# Reading an Interface: A Small Binder on a Sheet-Edged Target

The target is an antibiotic biosynthesis monooxygenase from Flavobacteriales, perhaps one domain of it. The binder is an 80-residue minibinder. Everything here, structures and outcomes alike, is a plausible computed prediction that no experiment has checked.

Target sequence: MKNLEVIALIKFKAEQVSEILDSLKVLVEESRKEKGCIKYNLIEDIDTEGHFIMSETWESQEALNLHNQTKHFINFVDLVKEKNAEVIVYKGNNKFH

Starting design: MKEKEVDFFEISESGNDLLIFAINVKTFKLYIFVASKNIFGVFEFEFSSKEEILEYVKDNPKLLEFVKKAFEEFEEEEKQ

Folding the sequences together gives this model.
């Protein structure tokens, strides 16, 4: 059984950060409560406000599919669309120890 | 949202610091994700072959070990 690794590169404009940061923190907090979530970490670019990496580990593809249906994830997707933010997701299921 | 498939990861995280190596062994794409004081982002490299990747990374021991391990595991899985 292989865990699923997900890395998301997330880019909001600097002037949007005060408006969206609480929503990102709620996303982190609620995602960590999900049964299939092993890791959900937000990494912030200290020098360029609004740029983030989300580093995630899920027990399975099914766990990620359930995550994608949660209110907290859907709210994040809506926020990305509303703010015209840029998100690129890299995913795979083979992590070296 | 755009999605990219990756075959292997090596992930190092501590606090707000991040170094991730990632590779798609089928398309010969190598990714380096960095979060540190002055550098933040993803660096994507595209190659034509395993041999080109190995030549490119030959002077970086950690990255070379990652690339070798990724192809060894991929090739072993294909034999099953």
């Amino acid at each position: 059984m292989k865990n699923l690794e997900v890395i998301a590169l997330i880019k909001f404009k600097a002037e949007q950060v005060s408006e969206i940061l609480d929503s990102l923190k709620v996303l982190v907090e609620e995602s960590r409560k999900e049964k299939g979530c092993i890791k959900y970490n937000l990494i912030e670019d200290i020098d360029t406000e609004g740029h983030f990496i989300m580093s995630e580990t899920w027990e399975s593809q099914e766990a990620l599919n359930l995550h994608n249906q949660t209110k907290h994830f859907i709210n994040f997707v809506d926020l990305v669309k509303e703010k015209n933010a840029e998100v690129i997701v890299y995913k795979g299921n083979n992590k070296f120890h | 949202m755009k999605e990219k498939e990756v075959d292997f990861f090596e992930i190092s995280e501590s606090g707000n610091d991040l170094l991730i190596f990632a590779i798609n062994v089928k398309t010969f794409k190598l990714y380096i994700f960095v979060a540190s004081k002055n550098i933040f982002g993803v660096f994507e490299f595209e190659f034509s072959s395993k041999e080109e990747i190995l030549e490119y990374v030959k002077d970086n021991p950690k990255l070379l070990e990652f690339v070798k391990k990724a192809f060894e595991e991929f090739e072993e899985e294909e034999k099953q």

How does the starting design sit? Its first strand runs along a target edge strand, with the backbones of Lys2, Lys4 and Val6 bonding to target Val87, Val89 and Lys91. Its second strand continues beside the target's last loop, where Phe9 pairs with Asn94 and Phe96. The rest of its sheet covers target residues such as Ile7, Ile43 and Ile53, and its second helix rests near Phe96.

Each round changes the best design so far and is judged against it. A mutation is carried forward only if it is predicted to bind better.

## The paired strands and the sheet beyond

Begin with E3I/F8L/E73D. Glu3 lies against target Val89 and forms a salt bridge with Lys91; Phe8 covers Asn94 and Phe96; Glu73, on the helix, has no lasting contact. What verdict would you give E3I/F8L/E73D for binding the target? Unfavourable; predicted binding goes down, and the mutations are dropped. Ile3 only grazes Val89 and Lys91. Leu8 turns to Glu5 and Gly92, while Asp73 gains a salt bridge with Lys95. Losing the charge at position 3 probably hurts, but three changes came together and none can be blamed alone.

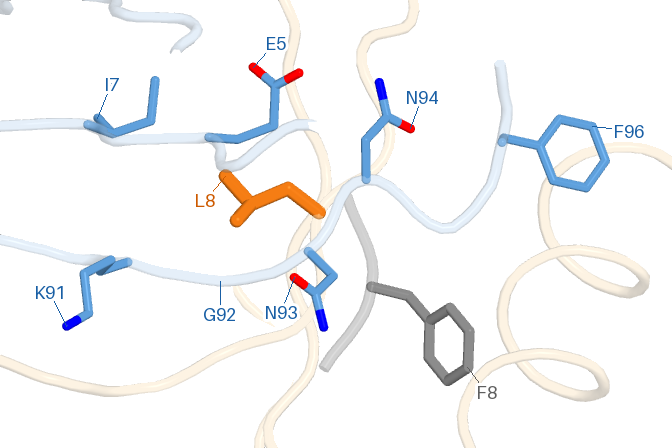
Close-up of F8L, with the old side chain gray, the new one orange and target residues, including Glu5, Gly92, Asn94 and Phe96, in blue. Dashes in these pictures mark polar contacts in a single prediction; a bond that most other predictions lack is treated as absent in the text.

Next comes K4M/E5H/F40T. Lys4 lies along target Ile88 and Tyr90, Glu5 grazes Lys91, and Phe40 spreads over Ile43, Glu44, Asp45, His51, Phe52 and Ile53. Does K4M/E5H/F40T reduce the binder's affinity for the target? Yes, the model expects a large drop. Met4 keeps its backbone bonds and Tyr90, and His5 still grazes Lys91. Thr40, however, retains only Asp45, plus a backbone bond to Asp47. A small polar side chain likely covers this patch poorly, though the round doesn't separate the three.

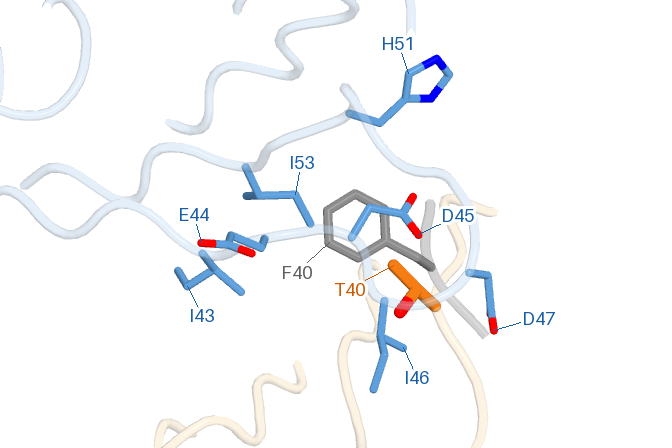
Close-up of F40T, with target residues Ile43, Glu44, Asp45, Asp47, His51 and Ile53.

Val34 sits on the fourth strand and only brushes target Ile53. Now make it V34W. Could you advise whether V34W weakens or strengthens the binder's grip on the target? It weakens it, and by a wide margin, according to the prediction. The model can't place the new complex reliably, so there are no contacts to explain the fall. Trp is far bulkier than Val, and that may be the trouble.

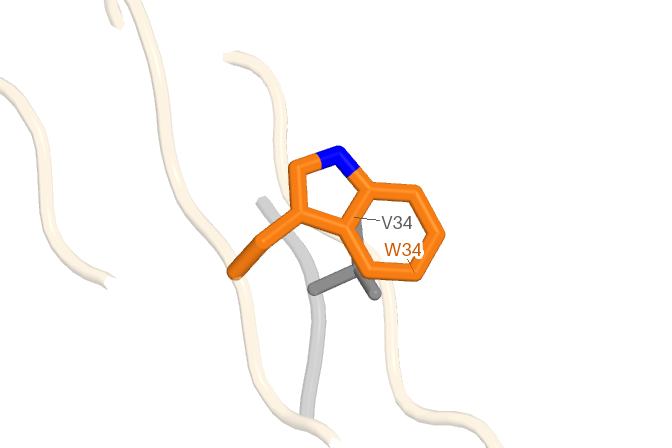
Close-up of V34W, where no target residue is close enough to be drawn.

Return to Phe40, this time alone, with F40Y. The ring stays and a hydroxyl is added. Give me a call on F40Y: keep, cut, or indifferent? Cut; binding is predicted to worsen. Tyr40 still lies against Glu44, Asp45 and Ile53 but no longer against Ile43, His51 or Phe52. The added polar group probably suits this partly greasy patch less well than a plain ring.

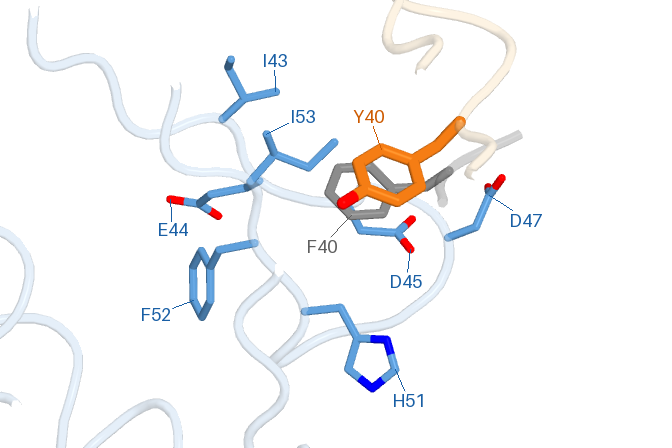
Close-up of F40Y, with target residues Ile43, Glu44, Asp45, His51, Phe52 and Ile53.

## The first strand and its neighbours

Here is E3D, again a single mutation. Glu3 touches target Val89 and bridges to Lys91; Asp has the same charge on a shorter side chain. If the binder carried E3D, would its binding to the target get stronger? No, it would weaken greatly, the model predicts. Asp3 merely grazes Val89, and the bridge to Lys91 is gone, probably because the shorter side chain falls short. Asp7 gains a salt bridge with Lys95 in the same model, yet that doesn't rescue the design.

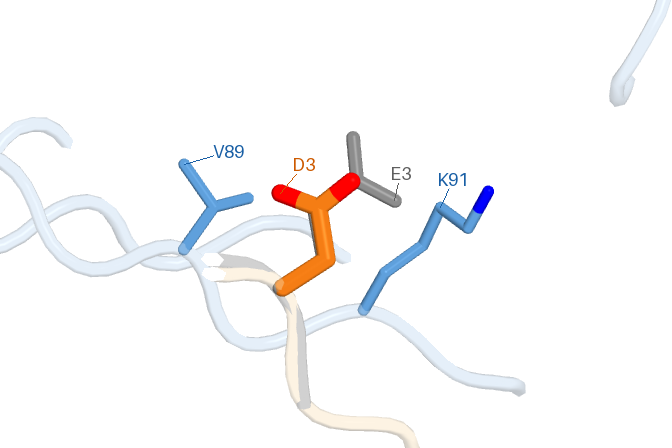
Close-up of E3D, with target residues Val89 and Lys91.

What about E3S/F8M/E13L? Glu3 and Phe8 have the contacts you already know. Glu13 forms a salt bridge with target Lys39 and hydrogen bonds to Asn41 and Ser55. Does E3S/F8M/E13L make the binder–target association less stable? Yes, much less stable by prediction. The model offers no dependable position for any of the new side chains. Two negative charges that face target lysines are gone, which is a likely cost, but the share due to each mutation is unknown.

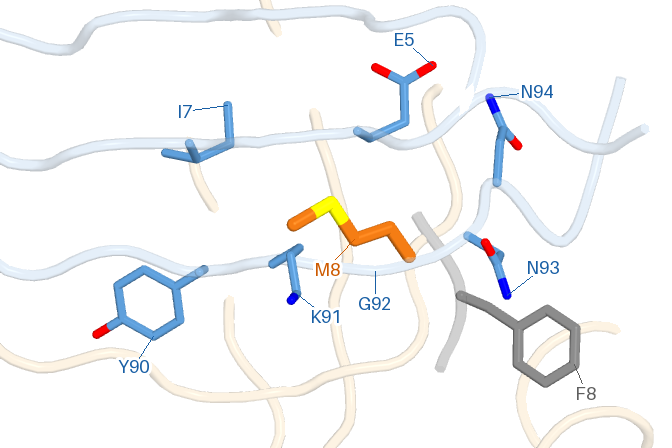
Close-up of F8M, with target residues Glu5, Ile7, Tyr90, Lys91, Gly92, Asn93 and Asn94.

Now K4W on its own. Lys4 lies against target Ile88 and Tyr90 while its backbone pairs with Val89 and Lys91. What verdict would you give K4W for binding the target? Strongly unfavourable; predicted binding falls far. No trustworthy arrangement comes back, so the contacts can't tell us why. The sheer size of Trp on a closely paired strand is one possible reason.

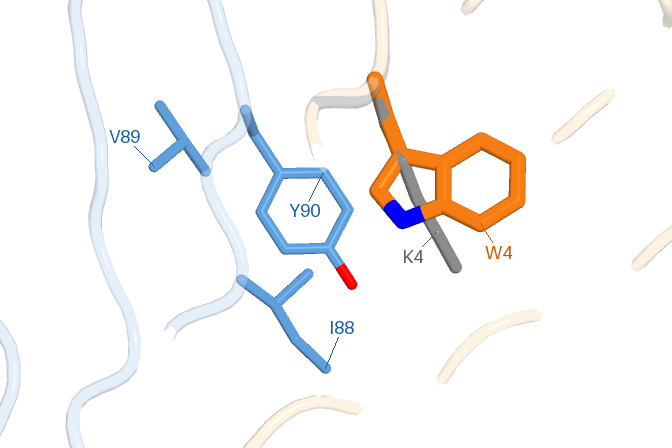
Close-up of K4W, with target residues Ile88, Val89 and Tyr90.

Consider N16S/F33V/F40E. Asn16's side chain bonds to the backbone of target Glu44, Phe33 lies against Ile7 and Tyr90, and Phe40 covers its broad patch around Ile43. Does N16S/F33V/F40E reduce the binder's affinity for the target? Yes, and the predicted loss is large. The new contacts can't be read with any confidence. Glu40 would bring negative charge near target Glu44 and Asp45, a probable penalty, though the other two mutations may contribute.

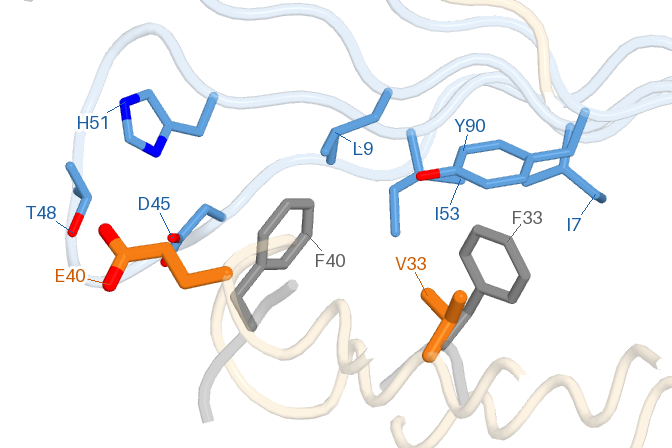
Close-up of F40E and F33V, laid onto the earlier design's pose, with target residues Ile7, Asp45, His51, Ile53 and Tyr90.

Then E3D/F8L/N38D. Glu3 and Phe8 are familiar; Asn38, in a loop, just reaches target Asp47. Could you advise whether E3D/F8L/N38D weakens or strengthens the binder's grip on the target? It weakens it severely, the model suggests. Again no clear pose emerges. E3D was costly by itself, so it may well weigh here, and N38D sets a second negative charge near Asp47.

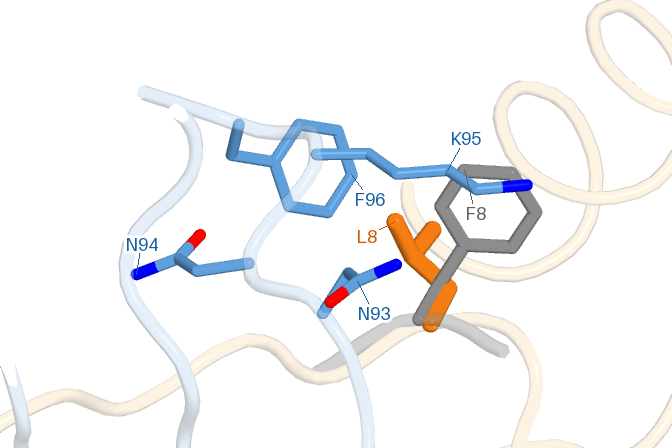
Close-up of F8L, with target residues Asn93, Asn94, Lys95 and Phe96.

## The second strand

Phe9 lies against target Glu5, Ile7, Lys91 and Gly92, and its backbone pairs with Asn94 and Phe96. Replace it through F9R. Give me a call on F9R: keep, cut, or indifferent? Cut; binding is predicted to worsen sharply. Arg9 touches only Phe96, and the backbone pairing disappears. Phe8 shifts to Tyr90, Lys91 and Gly92, which isn't enough to compensate. A charged side chain is probably a poor stand-in for an aromatic ring here.

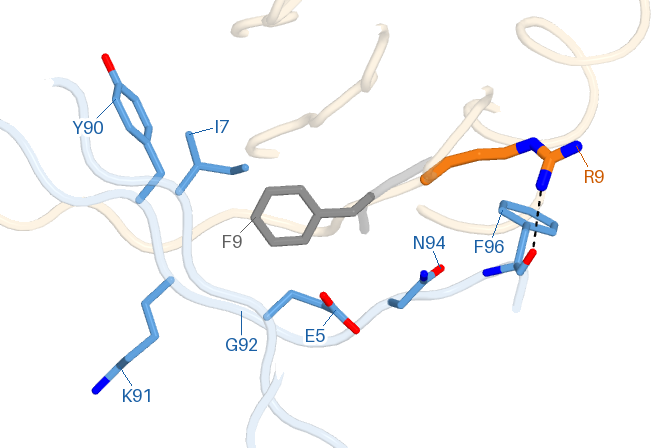
Close-up of F9R, with target residues Glu5, Ile7, Tyr90, Lys91, Gly92, Asn94 and Phe96.

Step back to the first strand for E5N. Glu5 of the binder only grazes target Lys91. If the binder carried E5N, would its binding to the target get stronger? No, it is expected to weaken. Asn5 grazes Lys91 just as before, so the contacts don't show the difference. Losing a negative charge near a lysine is a reasonable suspect.

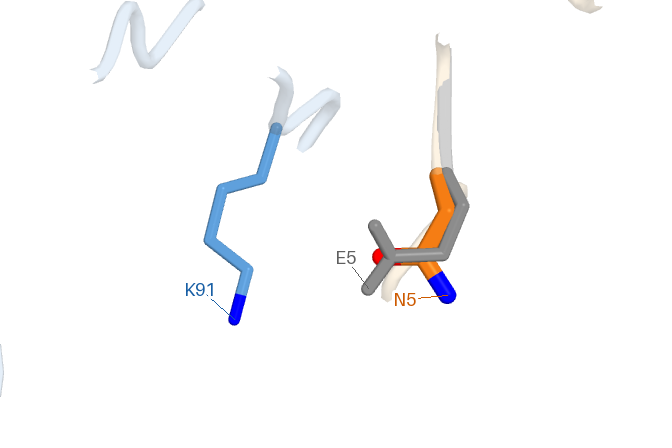
Close-up of E5N, with target residue Lys91.

Does position 9 tolerate something small? Try F9S, remembering the ring's contacts with target Glu5, Ile7, Lys91 and Gly92. Does F9S make the binder–target association less stable? Yes, far less stable in the prediction. Ser9 keeps only Phe96 and loses the backbone pairing. Glu3 also loses its bridge to Lys91, while Asp7 gains one to Lys95. Ser is likely too small and polar to replace the ring's coverage.

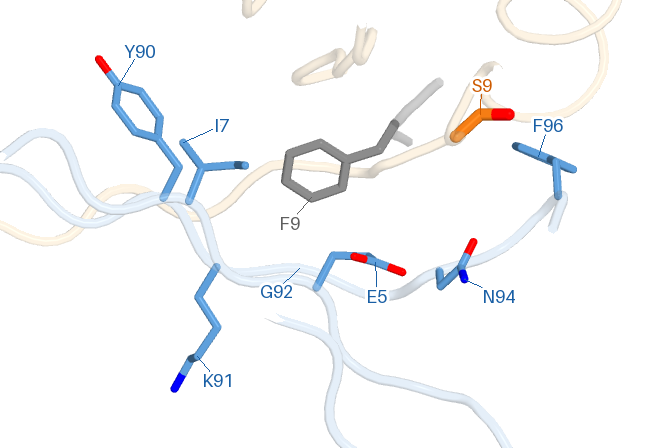
Close-up of F9S, with target residues Glu5, Ile7, Tyr90, Lys91, Gly92, Asn94 and Phe96.

Now K4I/G15E/K69L. Lys4 lies against target Ile88 and Tyr90, Gly15 has no lasting contact, and Lys69 on the helix rests on Phe96. What verdict would you give K4I/G15E/K69L for binding the target? Favourable; predicted binding goes up, and all three mutations are carried forward. Ile4 keeps its backbone bonds and Tyr90, Glu15 just reaches Leu42 and Ile43, and Leu69 moves to Lys95. Asp7 gains a salt bridge with Lys95, and Phe8 swaps Asn94 and Phe96 for Glu5. Greasy Ile beside Tyr90 may help, but the gain belongs to the trio. The Asp7 bridge can't be the whole story, since it also appeared with E3D and F9S.

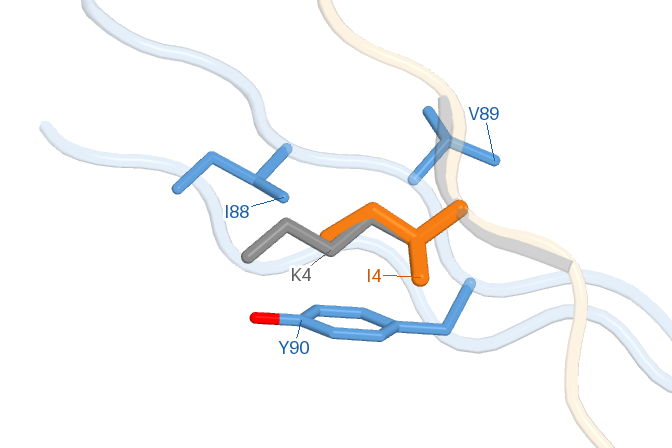
Close-up of K4I, with target residues Ile88, Val89 and Tyr90.

## The helix and the sheet's face

In the best design so far, Glu65 on the second helix lies against target Phe96. E65D shortens it and keeps the charge. Does E65D reduce the binder's affinity for the target? No, it leaves the predicted affinity about as it was, so it isn't carried forward. Asp65 still rests on Phe96, which fits the flat result.

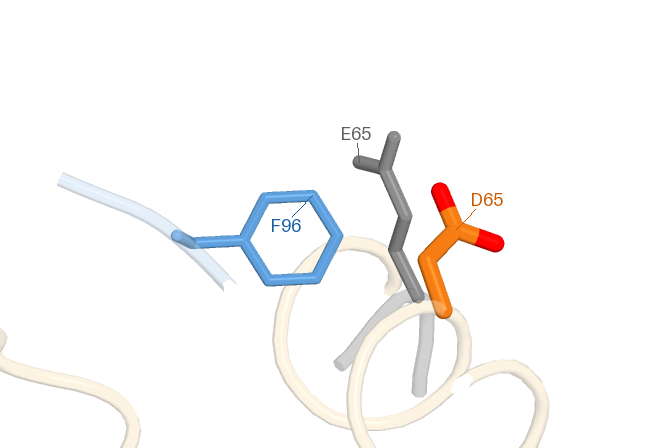
Close-up of E65D, with target residue Phe96.

Gly41, on the fifth strand, just grazes target Ile53. Give it a side chain with G41I. Could you advise whether G41I weakens or strengthens the binder's grip on the target? It weakens it greatly, by the model's estimate. Ile41 finds no lasting target contact. The contacts alone don't account for so large a loss; perhaps there is little room for the added bulk.

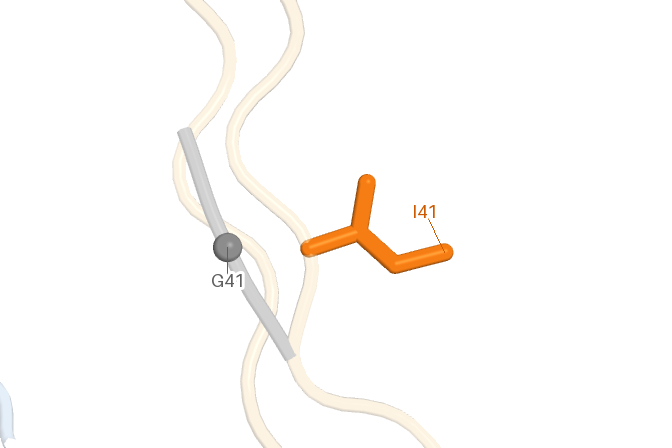
Close-up of G41I, where no target residue is close enough to be drawn.

Go back to Glu65 and take away the charge with E65A. Its contact, again, is target Phe96. Give me a call on E65A: keep, cut, or indifferent? Indifferent; predicted binding is flat, and the best design so far stands. Ala65 only skims Phe96, while Met1 picks up Phe76. Neither charge nor length seems to matter much here.

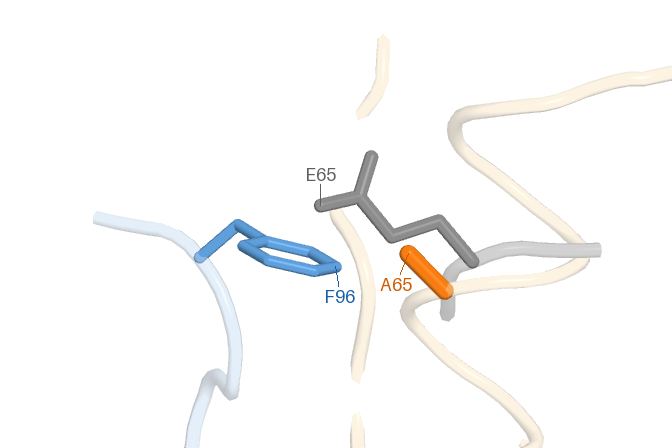
Close-up of E65A, with target residue Phe96.

One turn along is Phe66, which covers target Lys95 and Phe96. The mutation is F66I. If the binder carried F66I, would its binding to the target get stronger? No, the model expects it to weaken. Ile66 holds on to Phe96 but loses Lys95, and Glu10 loses its salt bridge with Lys39. The smaller, non-aromatic side chain probably covers less.

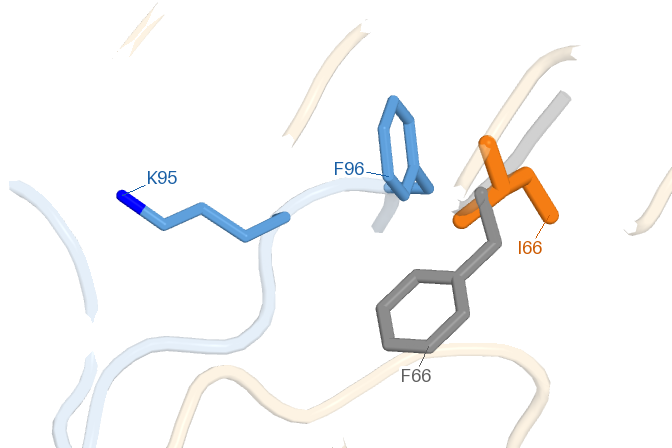
Close-up of F66I, with target residues Lys95 and Phe96.

Last, look at Ile20 on the third strand, which only skims target Ile7 and Ser55. I20F swaps it for a ring. Does I20F make the binder–target association less stable? No, the association is predicted to become more stable, and I20F is carried forward. Phe20 now lies firmly against Ile7. Glu10 trades its salt bridge with Lys39 for hydrogen bonds to Asn94, and Ser14's backbone bonds to Asn41. The larger greasy surface against Ile7 is the likeliest help.

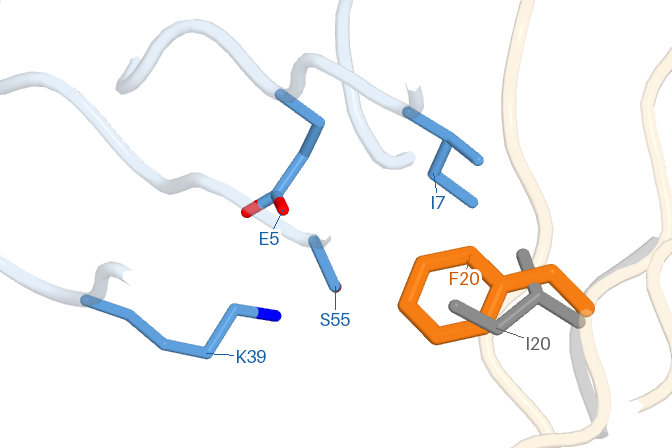
Close-up of I20F, with target residues Glu5, Ile7, Lys39 and Ser55.

The overall best is therefore the starting design plus K4I/G15E/K69L and I20F. It is predicted to bind far better than the start, with a confidently modelled interface.

Final design: MKEIEVDFFEISESENDLLFFAINVKTFKLYIFVASKNIFGVFEFEFSSKEEILEYVKDNPKLLEFVKLAFEEFEEEEKQ

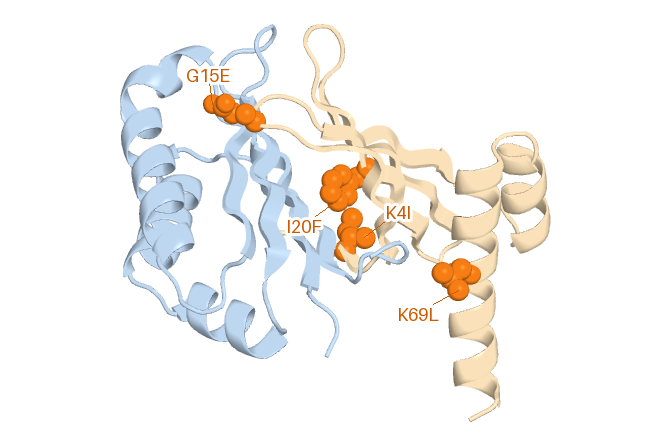
The whole final complex, with the target pale blue, the binder pale orange and the side chains that differ from the start shown as orange spheres.

## What this target wants from a binder

The predictions favor a first strand that pairs with target residues 87 to 91. Position 3 wants Glu, whose reach and charge suit Lys91; even Asp fails there alone. Position 4 accepts Ile within a successful trio, while Trp fails alone and Met sits in a failed group. Position 5 seems better left as Glu.

On the second strand, aromatic rings look valuable. In the final model Phe8 covers Glu5, Ile7 and Gly92, while Phe9 rests on Phe96. Arg and Ser at position 9 each failed alone, but in the starting design, where Phe9 had wider contacts. Leu and Met at position 8 failed only in company, so that lesson is softer.

Across the sheet, position 40 wants a plain Phe over Ile43, Phe52 and Ile53: Tyr is worse alone, and Thr and Glu appear only in failed groups. Position 20 gains from Phe against Ile7. On the helix, Phe66 suits Lys95 and Phe96, while position 65 is forgiving. Acidic residues facing Lys39, Lys91 and Lys95 fit the target's charge, though one new salt bridge doesn't guarantee a gain.

What should you avoid? Bulk at positions 34 and 41, Trp at position 4, and small or charged replacements for the rings at the interface.